A nanobody against a Penicillium phosphotransferase domain, swap by swap

The starting design was a 117-residue nanobody set against an aminoglycoside phosphotransferase domain-containing protein from Penicillium, using its three CDR loops and part of its framework. All structures and binding outcomes here were predicted from models of the pair, and none was measured.

Target sequence: MTKFSSIAENLPDESVREMNFLDSSFFKEPSKSLPTPAQVRALSTDIHANPQPQPVVFEECEVFVKFGPYVTVAEAQCLWMIKRTFGNEIPVPEIFGWRVDEENYVFLYMELIQGQTLQDGWNELDS

Starting nanobody: QVQLQESGGGLVQPGGSLRLSCAASGSVGGLNIMGWYRQAPGKQREPVAISARGDITKYAEPVKGRFTISRDNAQNKVYLQMNSLKPEDTAVYYCWLFEFDTLRGSWGQGTQVTVSS

A model of the two together, with the target as the first chain:
């Protein structure tokens, strides 16, 4: 089992256009691959009409994809750091990776959260 | 969109202190997490401190006991008190914020801290 490092780990390199977080739960099976930006675009109904397009869900692989012209790699870096620093103490989605396509749109691939909302999990921390 | 503005950097001698501030403006609503990263020349950005709700904090090992993160939620500010500064603390310090409602993360522009005799 891979041992997770302390908070002192370097932030994922923002210049990488195709990032896979191989330690994430998605990649427990090494043959898995994230949906491509083209597959995400094919399922989007408003990517060209809306500066904040609706996220796309790939239910079979349980992946939630946030994307658009104003989405940034910084958002993935923040999720990554929060999860590694706090683990389950703070209920954020696990980030699996990102892609930057030829139009420089950013696609963030993360855990599909169902049931209990992030707000509900956050409120339980008060106990 | 949230905008982050850092201040308080500068030149200080080893053993000295600095207090960094970061103000968040724009539509900062709902639950959020704020913190600090730093980047030394030729290195990648590394974590320094993280504050969730002001009462849940974590620090990178090199700064434990010397740095303190705190928040002023009424003013949407986060602070980093840096004591017993060392040359190794020389870096650009970046504020960041993560918003739960939107899953957005933001970086500030950075403030230079130089620890030198």
């Amino acid at each position: 089992m891979t041992k997770f490092s302390s908070i002192a780990e370097n932030l994922p390199d923002e210049s990488v256009r195709e990032m896979n977080f191989l330690d994430s739960s998605f990649f427990k099976e090494p043959s898995k691959s994230l949906p491509t930006p083209a597959q995400v675009r094919a399922l989007s109904t408003d990517i060209h009409a809306n500066p904040q397009p609706q996220p796309v869900v790939f239910e079979e692989c349980e992946v939630f994809v946030k994307f658009g012209p104003y989405v940034t790699v910084a958002e993935a870096q923040c999720l990554w750091m929060i999860k590694r620093t706090f683990g389950n103490e703070i209920p954020v989605p696990e980030i699996f990776g990102w892609r930057v396509d030829e139009e420089n749109y950013v696609f963030l691939y993360m855990e599909l959260i169902q049931g209990q909302t992030l707000q509900d999990g956050w409120n339980e921390l008060d106990s | 969109q949230v905008q982050l503005q850092e201040s308080g950097g500068g030149l200080v001698q080893p053993g000295g202190s600095l207090r960094l501030s970061c103000a968040a403006s724009g539509s900062v609503g709902g639950l959020n997490i704020m913190g600090w990263y730093r980047q030394a020349p030729g290195k990648q950005r590394e974590p320094v401190a993280i504050s969730a709700r002001g009462d849940i904090t974590k620090y990178a090992e090199p700064v434990k006991g010397r740095f303190t993160i705190s928040r002023d939620n009424a003013q949407n500010k986060v602070y980093l008190q840096m004591n017993s500064l060392k040359p190794e603390d020389t870096a650009v310090y970046y504020c960041w914020l993560f918003e739960f409602d939107t899953l957005r993360g933001s970086w500030g522009q950075g403030t230079q801290v130089t620890v030198s005799s």

Residues are numbered sequentially along each chain, without an antibody numbering scheme. The nanobody's Y37, I50, W96 and F98 lay along a largely hydrophobic target helix bearing C78, L79, M81, I82, T85 and F86. Its L31, R53 and F100 gathered around W122 on another target helix, while the backbone of T102 and L103 hydrogen-bonded to the target's K66. Every swap below was made in the nanobody and compared with the baseline, the best design up to that point.

Trial 1 was L31P/I56R/F100L/D101R. L31 in CDR1 had touched the target's Q119 and W122, and I56 in CDR2 its L125. In CDR3, F100 had rested against the target's I90, V92, L118 and W122, while D101 had no steady partner. Predicted affinity rose, and this became the baseline. P31 and L100 both kept hold of W122, R56 only grazed the target, and R101 made no lasting contact. The interface had thinned, so the contacts did not explain the gain, and no single swap could be credited.

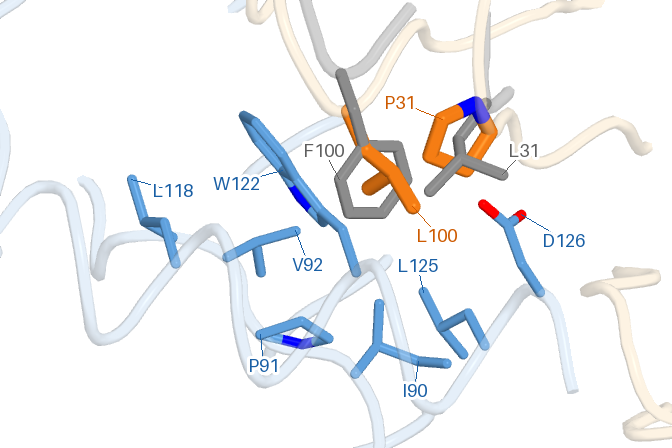
F100L and L31P near the target's I90, V92, L118 and W122, with old side chains in gray, new ones in orange and target residues in blue. The close-ups each come from a single predicted structure, whose polar contacts are dashed; some don't hold up in repeat predictions, and the text doesn't count them.

Trial 2 tried I33M/I50K/K58I/G105R. I33 in CDR1 had leaned on the target's I82. In CDR2, I50 and K58 had shared the target's I7, T85 and F86, with I50 also reaching M81, and G105 in CDR3 had skimmed its T72 and E75. The modelled interaction got much weaker, and the nanobody no longer had a reliable placement. Burying a lysine in the hydrophobic patch at position 50 was a plausible cause, though any of the swaps could have contributed.

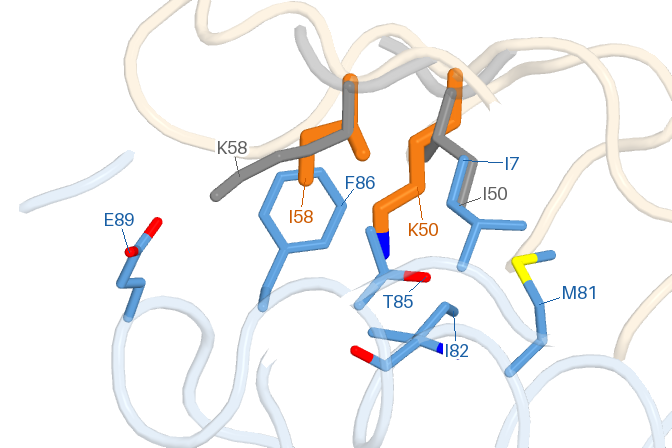
I50K and K58I near the target's I7, M81, T85 and F86, with the variant laid onto the earlier design's pose.

Trial 3, E99D, shortened a CDR3 side chain that had no steady contact with the target. The swap was computed to be favorable and joined the baseline. D99 found no partner either, but the nanobody's R104 gained a hydrogen bond to the backbone of the target's Y70. Aspartate keeps the charge with one less methylene, so the benefit may have come indirectly, through the shape of the loop.

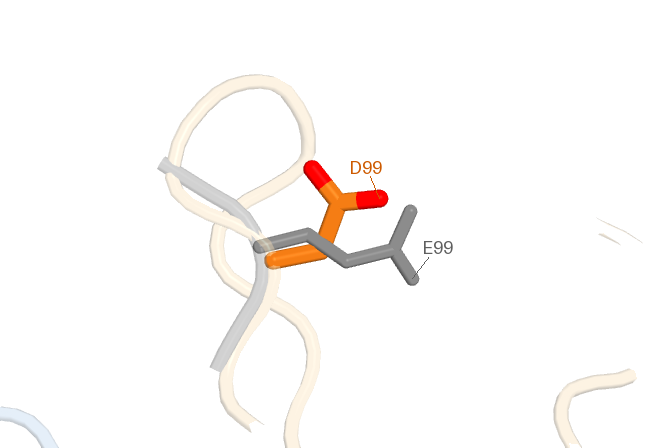
E99D, with no target residue close enough to be drawn.

Trial 4 combined I50W/R53N/R56N/W96Q. I50 had sat among the target's I7, M81, T85 and F86, and W96 in CDR3 against its C78, M81 and I82. The two CDR2 arginines had formed salt bridges, R53 with the target's D126 and R56 with its E89. Predicted affinity fell sharply. W50 still lay on the helix and N56 hydrogen-bonded to E89, but N53 lost touch and Q96 merely brushed C78. Giving up a broad aromatic surface along with the salt bridges probably hurt, though the effects could not be separated.

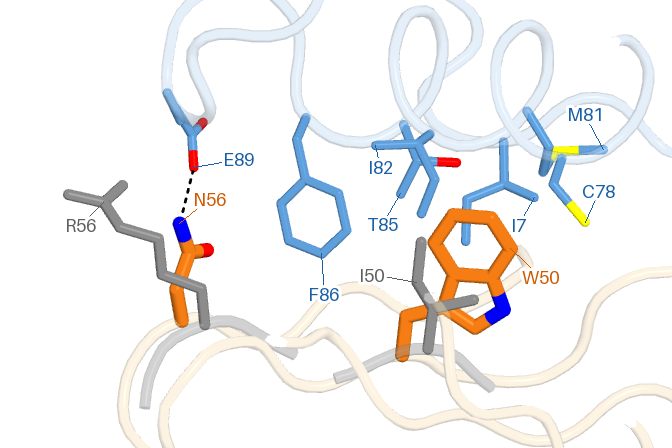
I50W and R56N beside the target's M81, I82, T85, F86 and E89.

Trial 5 was L100W, at a leucine that had rested on the target's W122. The variant was far inferior by the score. W100 reached more of the target, touching P91, G121 and L125 as well as W122. The bulky indole may have fitted this corner only with strain, a reminder that more contact need not mean a better fit.

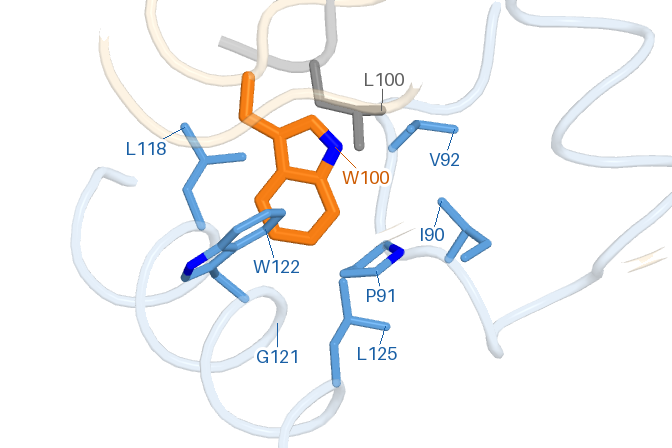
L100W among the target's P91, G121, W122 and L125.

Trial 6 made the swaps A52V/K58N/F98V/R101Y. In CDR2, A52 had grazed the target's F86 and I90, and K58 had lain across T85 and F86. In CDR3, F98 had covered the target's E75, C78, L79 and I82, and R101 had just reached W122. The set was computed to be strongly unfavorable. V52 met the target's I90 and W122, N58 turned toward T2 and F4 while keeping F86, and Y101 brushed Q119. V98 held only C78 and I82, and the nanobody's L103 lost its backbone bond to K66. Poorer cover of the helix was one possible cause among several.

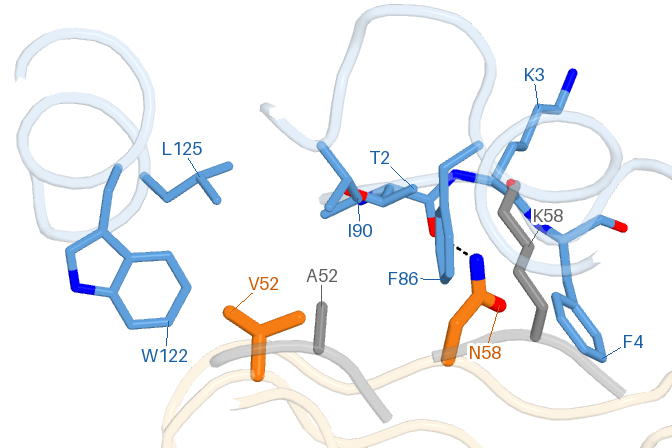
K58N and A52V near the target's T2, F4, F86, I90 and W122.

Trial 7, P31L/R53P/R56I/L100F, restored three starting residues and put a proline in CDR2. P31 had lightly touched the target's Q119 and W122, L100 had leaned on W122, and R53 and R56 had paired with its D126 and E89. Predicted affinity dropped steeply, and no dependable pose emerged. The restored residues had been compatible with a pose in the starting design, which cast some suspicion on proline's rigid backbone at 53, but that swap was not isolated.

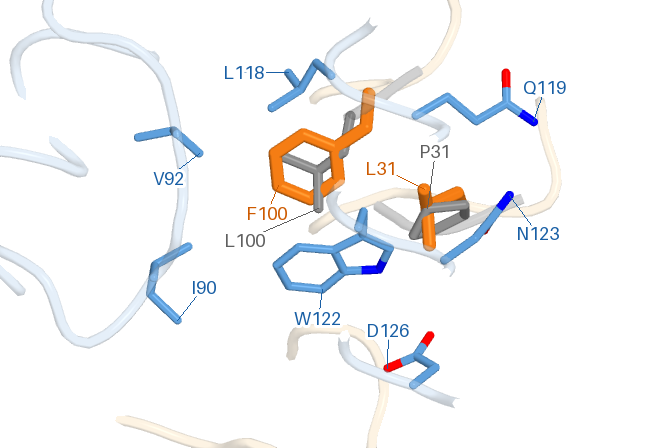
L100F and P31L near the target's I90, V92, Q119 and W122.

Trial 8 was F98M, replacing the ring that had covered the target's E75, C78, L79 and I82. The modelled interaction got weaker. M98 touched the same residues, so the difference likely lay in the quality of the fit: a flexible methionine offers less flat surface than phenylalanine and costs more to hold still.

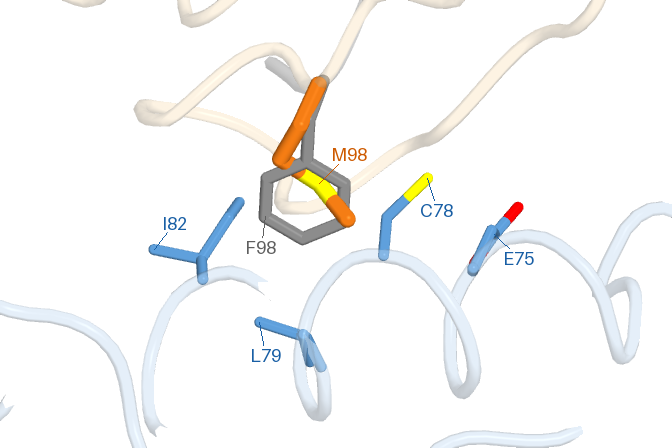
F98M against the target's E75, C78, L79 and I82.

Trial 9 brought together I50A/Y59V/L103F/R104I. I50 had filled the patch around the target's M81 and F86, and Y59 in CDR2 had made a backbone hydrogen bond with its S6. In CDR3, L103 had bonded to the target's K66 and touched P93, while R104, though close to the like-charged K66, had bonded to Y70 and formed a salt bridge with E75. This design was much inferior by the score and could not be placed with confidence. Hollowing out position 50 while disturbing CDR3 may have removed too much support at once.

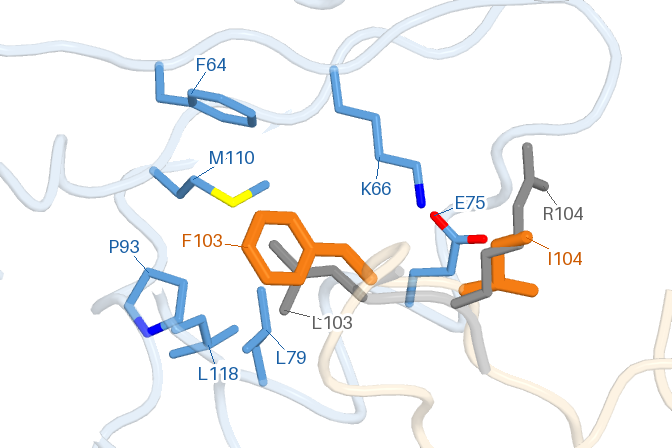
L103F and R104I near the target's K66, E75, P93 and M110.

Trial 10, Y59G, removed the side chain from the residue whose backbone had bonded to the target's S6. Predicted affinity fell. G59 only skimmed the target's I7, and far away in CDR3, T102 and R104 lost their hydrogen bonds to the target's K66 and Y70. Glycine's flexibility may have loosened this stretch and let the whole nanobody shift.

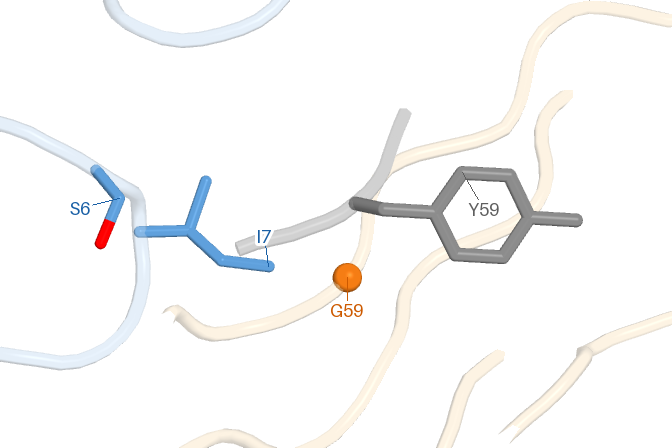
Y59G beside the target's S6 and I7.

Trial 11 was F98H, again at the phenylalanine lying over the target's E75, C78, L79 and I82. It was computed to be highly unfavorable. H98 made no steady contact, and the nanobody's T102 lost its bond to the target's K66. Histidine is aromatic but much more polar, which suggested that this site needed a hydrophobic surface as well as a ring shape.

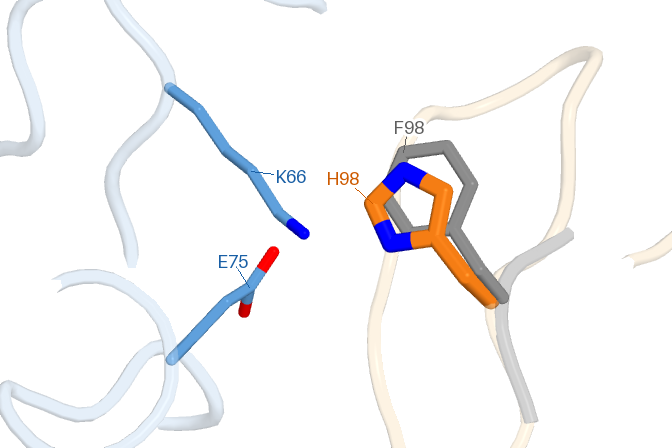
F98H with the target's K66 and E75, the old binder laid onto the new pose.

Trial 12 tried R56Y, where the arginine had formed a salt bridge with the target's E89 and touched L125. The modelled interaction weakened. Y56 hydrogen-bonded to E89 and lay against I90 and L125, but the nanobody's P47 and I50 came away from the target's I7, and its W107 from A74. Neutral hydrogen bonds apparently did not make up for the lost charge and the altered seating.

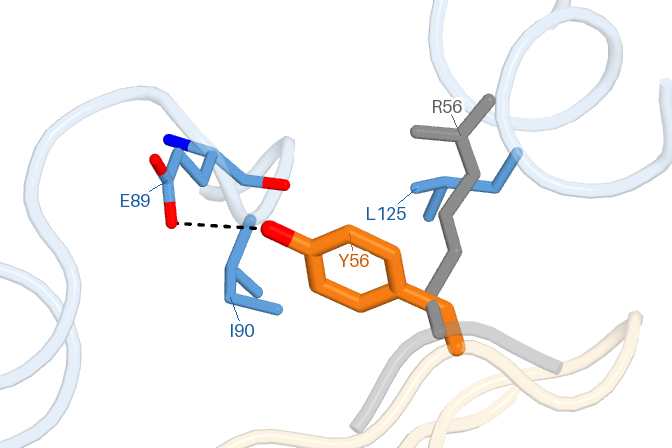
R56Y near the target's E89, I90 and L125, with the old binder laid onto the new pose.

Trial 13, R56W, replaced the same partner of the target's E89 and L125. Predicted affinity fell by a large margin. W56 spread over the target's F86, E89, I90 and L125 without hydrogen-bonding to the glutamate. As with tyrosine, a ring seemed a poor substitute for a flexible cation beside an acidic residue.

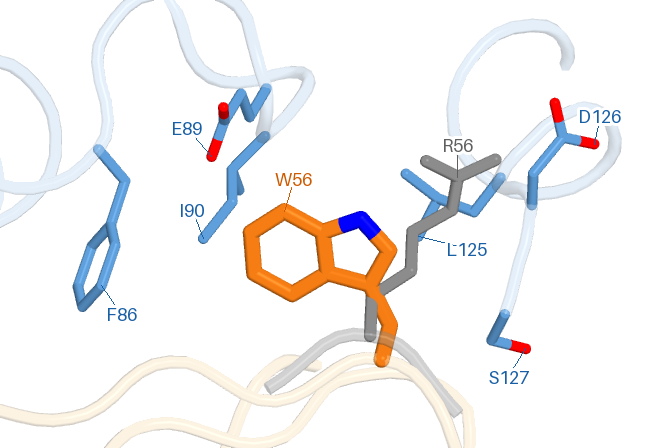
R56W near the target's F86, E89, I90 and L125, with the old binder laid onto the new pose.

Trial 14 was R101L, at a CDR3 residue that had only grazed the target's W122. The variant was inferior by the score. L101 made similarly faint contact with the target's Q119, so the contacts offered little explanation. A mostly exposed position may simply have suited a charged side chain better than a greasy one.

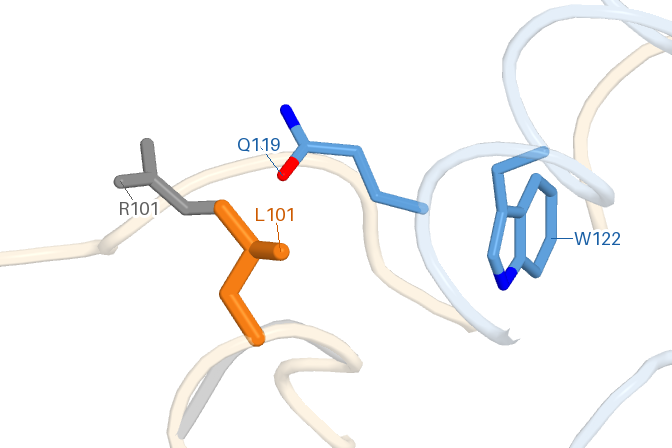
R101L near the target's Q119 and W122.

Trial 15, G105L, added a side chain where glycine had hardly reached the target's E75. The modelled interaction got much stronger, and this became the baseline. L105 settled against the target's A74, E75 and C78 and made a backbone hydrogen bond to E75. Its neighbor R104 gave up contacts with the target's Y70 and E75 but also moved away from the like-charged K66. Leucine probably filled vacant space on the helix, extending the hydrophobic surface formed by the nanobody's W96 and F98.

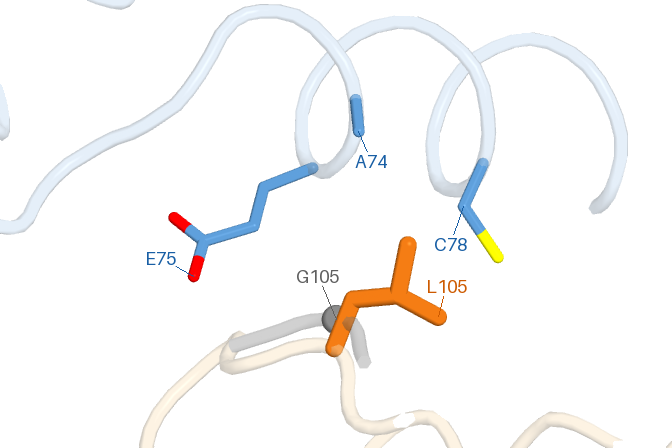
G105L against the target's A74, E75 and C78.

Trial 16 was Y59R, at a tyrosine that now shared a backbone-to-backbone hydrogen bond with the target's I7. Predicted affinity was about unchanged, and the baseline stayed. R59 only brushed the target's S6 and I7, so that bond appeared dispensable. Set beside the earlier glycine result, this hinted that having a side chain here mattered more than its identity, although the baselines differed.

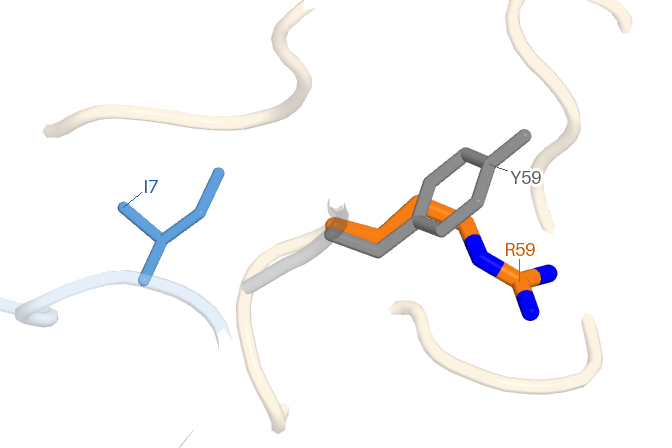
Y59R beside the target's I7.

Trial 17, R53Y, replaced an arginine that had lain on the target's W122 and formed a salt bridge with D126. The swap was computed to be roughly neutral and was not kept. Y53 rested on the target's L125, while the nanobody's R56 regained a salt bridge with E89. The new contacts may have offset the old.

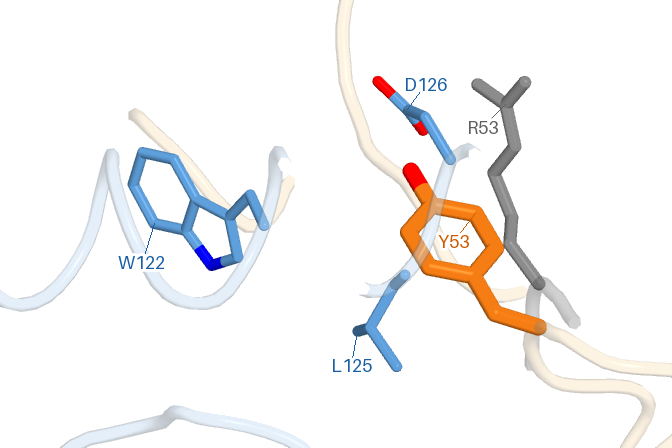
R53Y near the target's W122, L125 and D126.

The best design overall was the one from trial 15, carrying L31P/I56R/E99D/F100L/D101R/G105L. Its predicted affinity was far above that of the start, and its interface was modelled with confidence.

Final nanobody: QVQLQESGGGLVQPGGSLRLSCAASGSVGGPNIMGWYRQAPGKQREPVAISARGDRTKYAEPVKGRFTISRDNAQNKVYLQMNSLKPEDTAVYYCWLFDLRTLRLSWGQGTQVTVSS

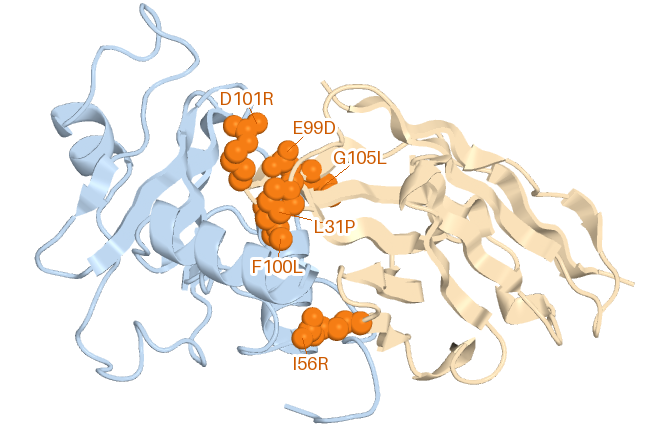
The whole final complex, with the target in pale blue, the binder in pale orange and the side chains that differ from the start as orange spheres.

The predictions favored, above all, hydrophobic cover of the target helix from A74 to F86. The clearest cases were leucine at nanobody position 105 and phenylalanine at 98, where methionine and especially histidine fared worse. I50 and W96 covered more of that helix, though they were only ever changed in groups. Around them, the nanobody's P31, I33 and L100 met the target's W122, and the backbone of T102 and L103 held its K66.

At the edges, the predictions preferred aspartate to glutamate at nanobody position 99, arginine to leucine at 101, and arginine to an aromatic at 56, even though its salt bridge with the target's E89 was not steady in the final model. Positions 53 and 59 each accepted either arginine or tyrosine. The choices to avoid were tryptophan at 56 or 100, glycine at 59, and a polar side chain at 98, where the target offered a hydrophobic surface to cover.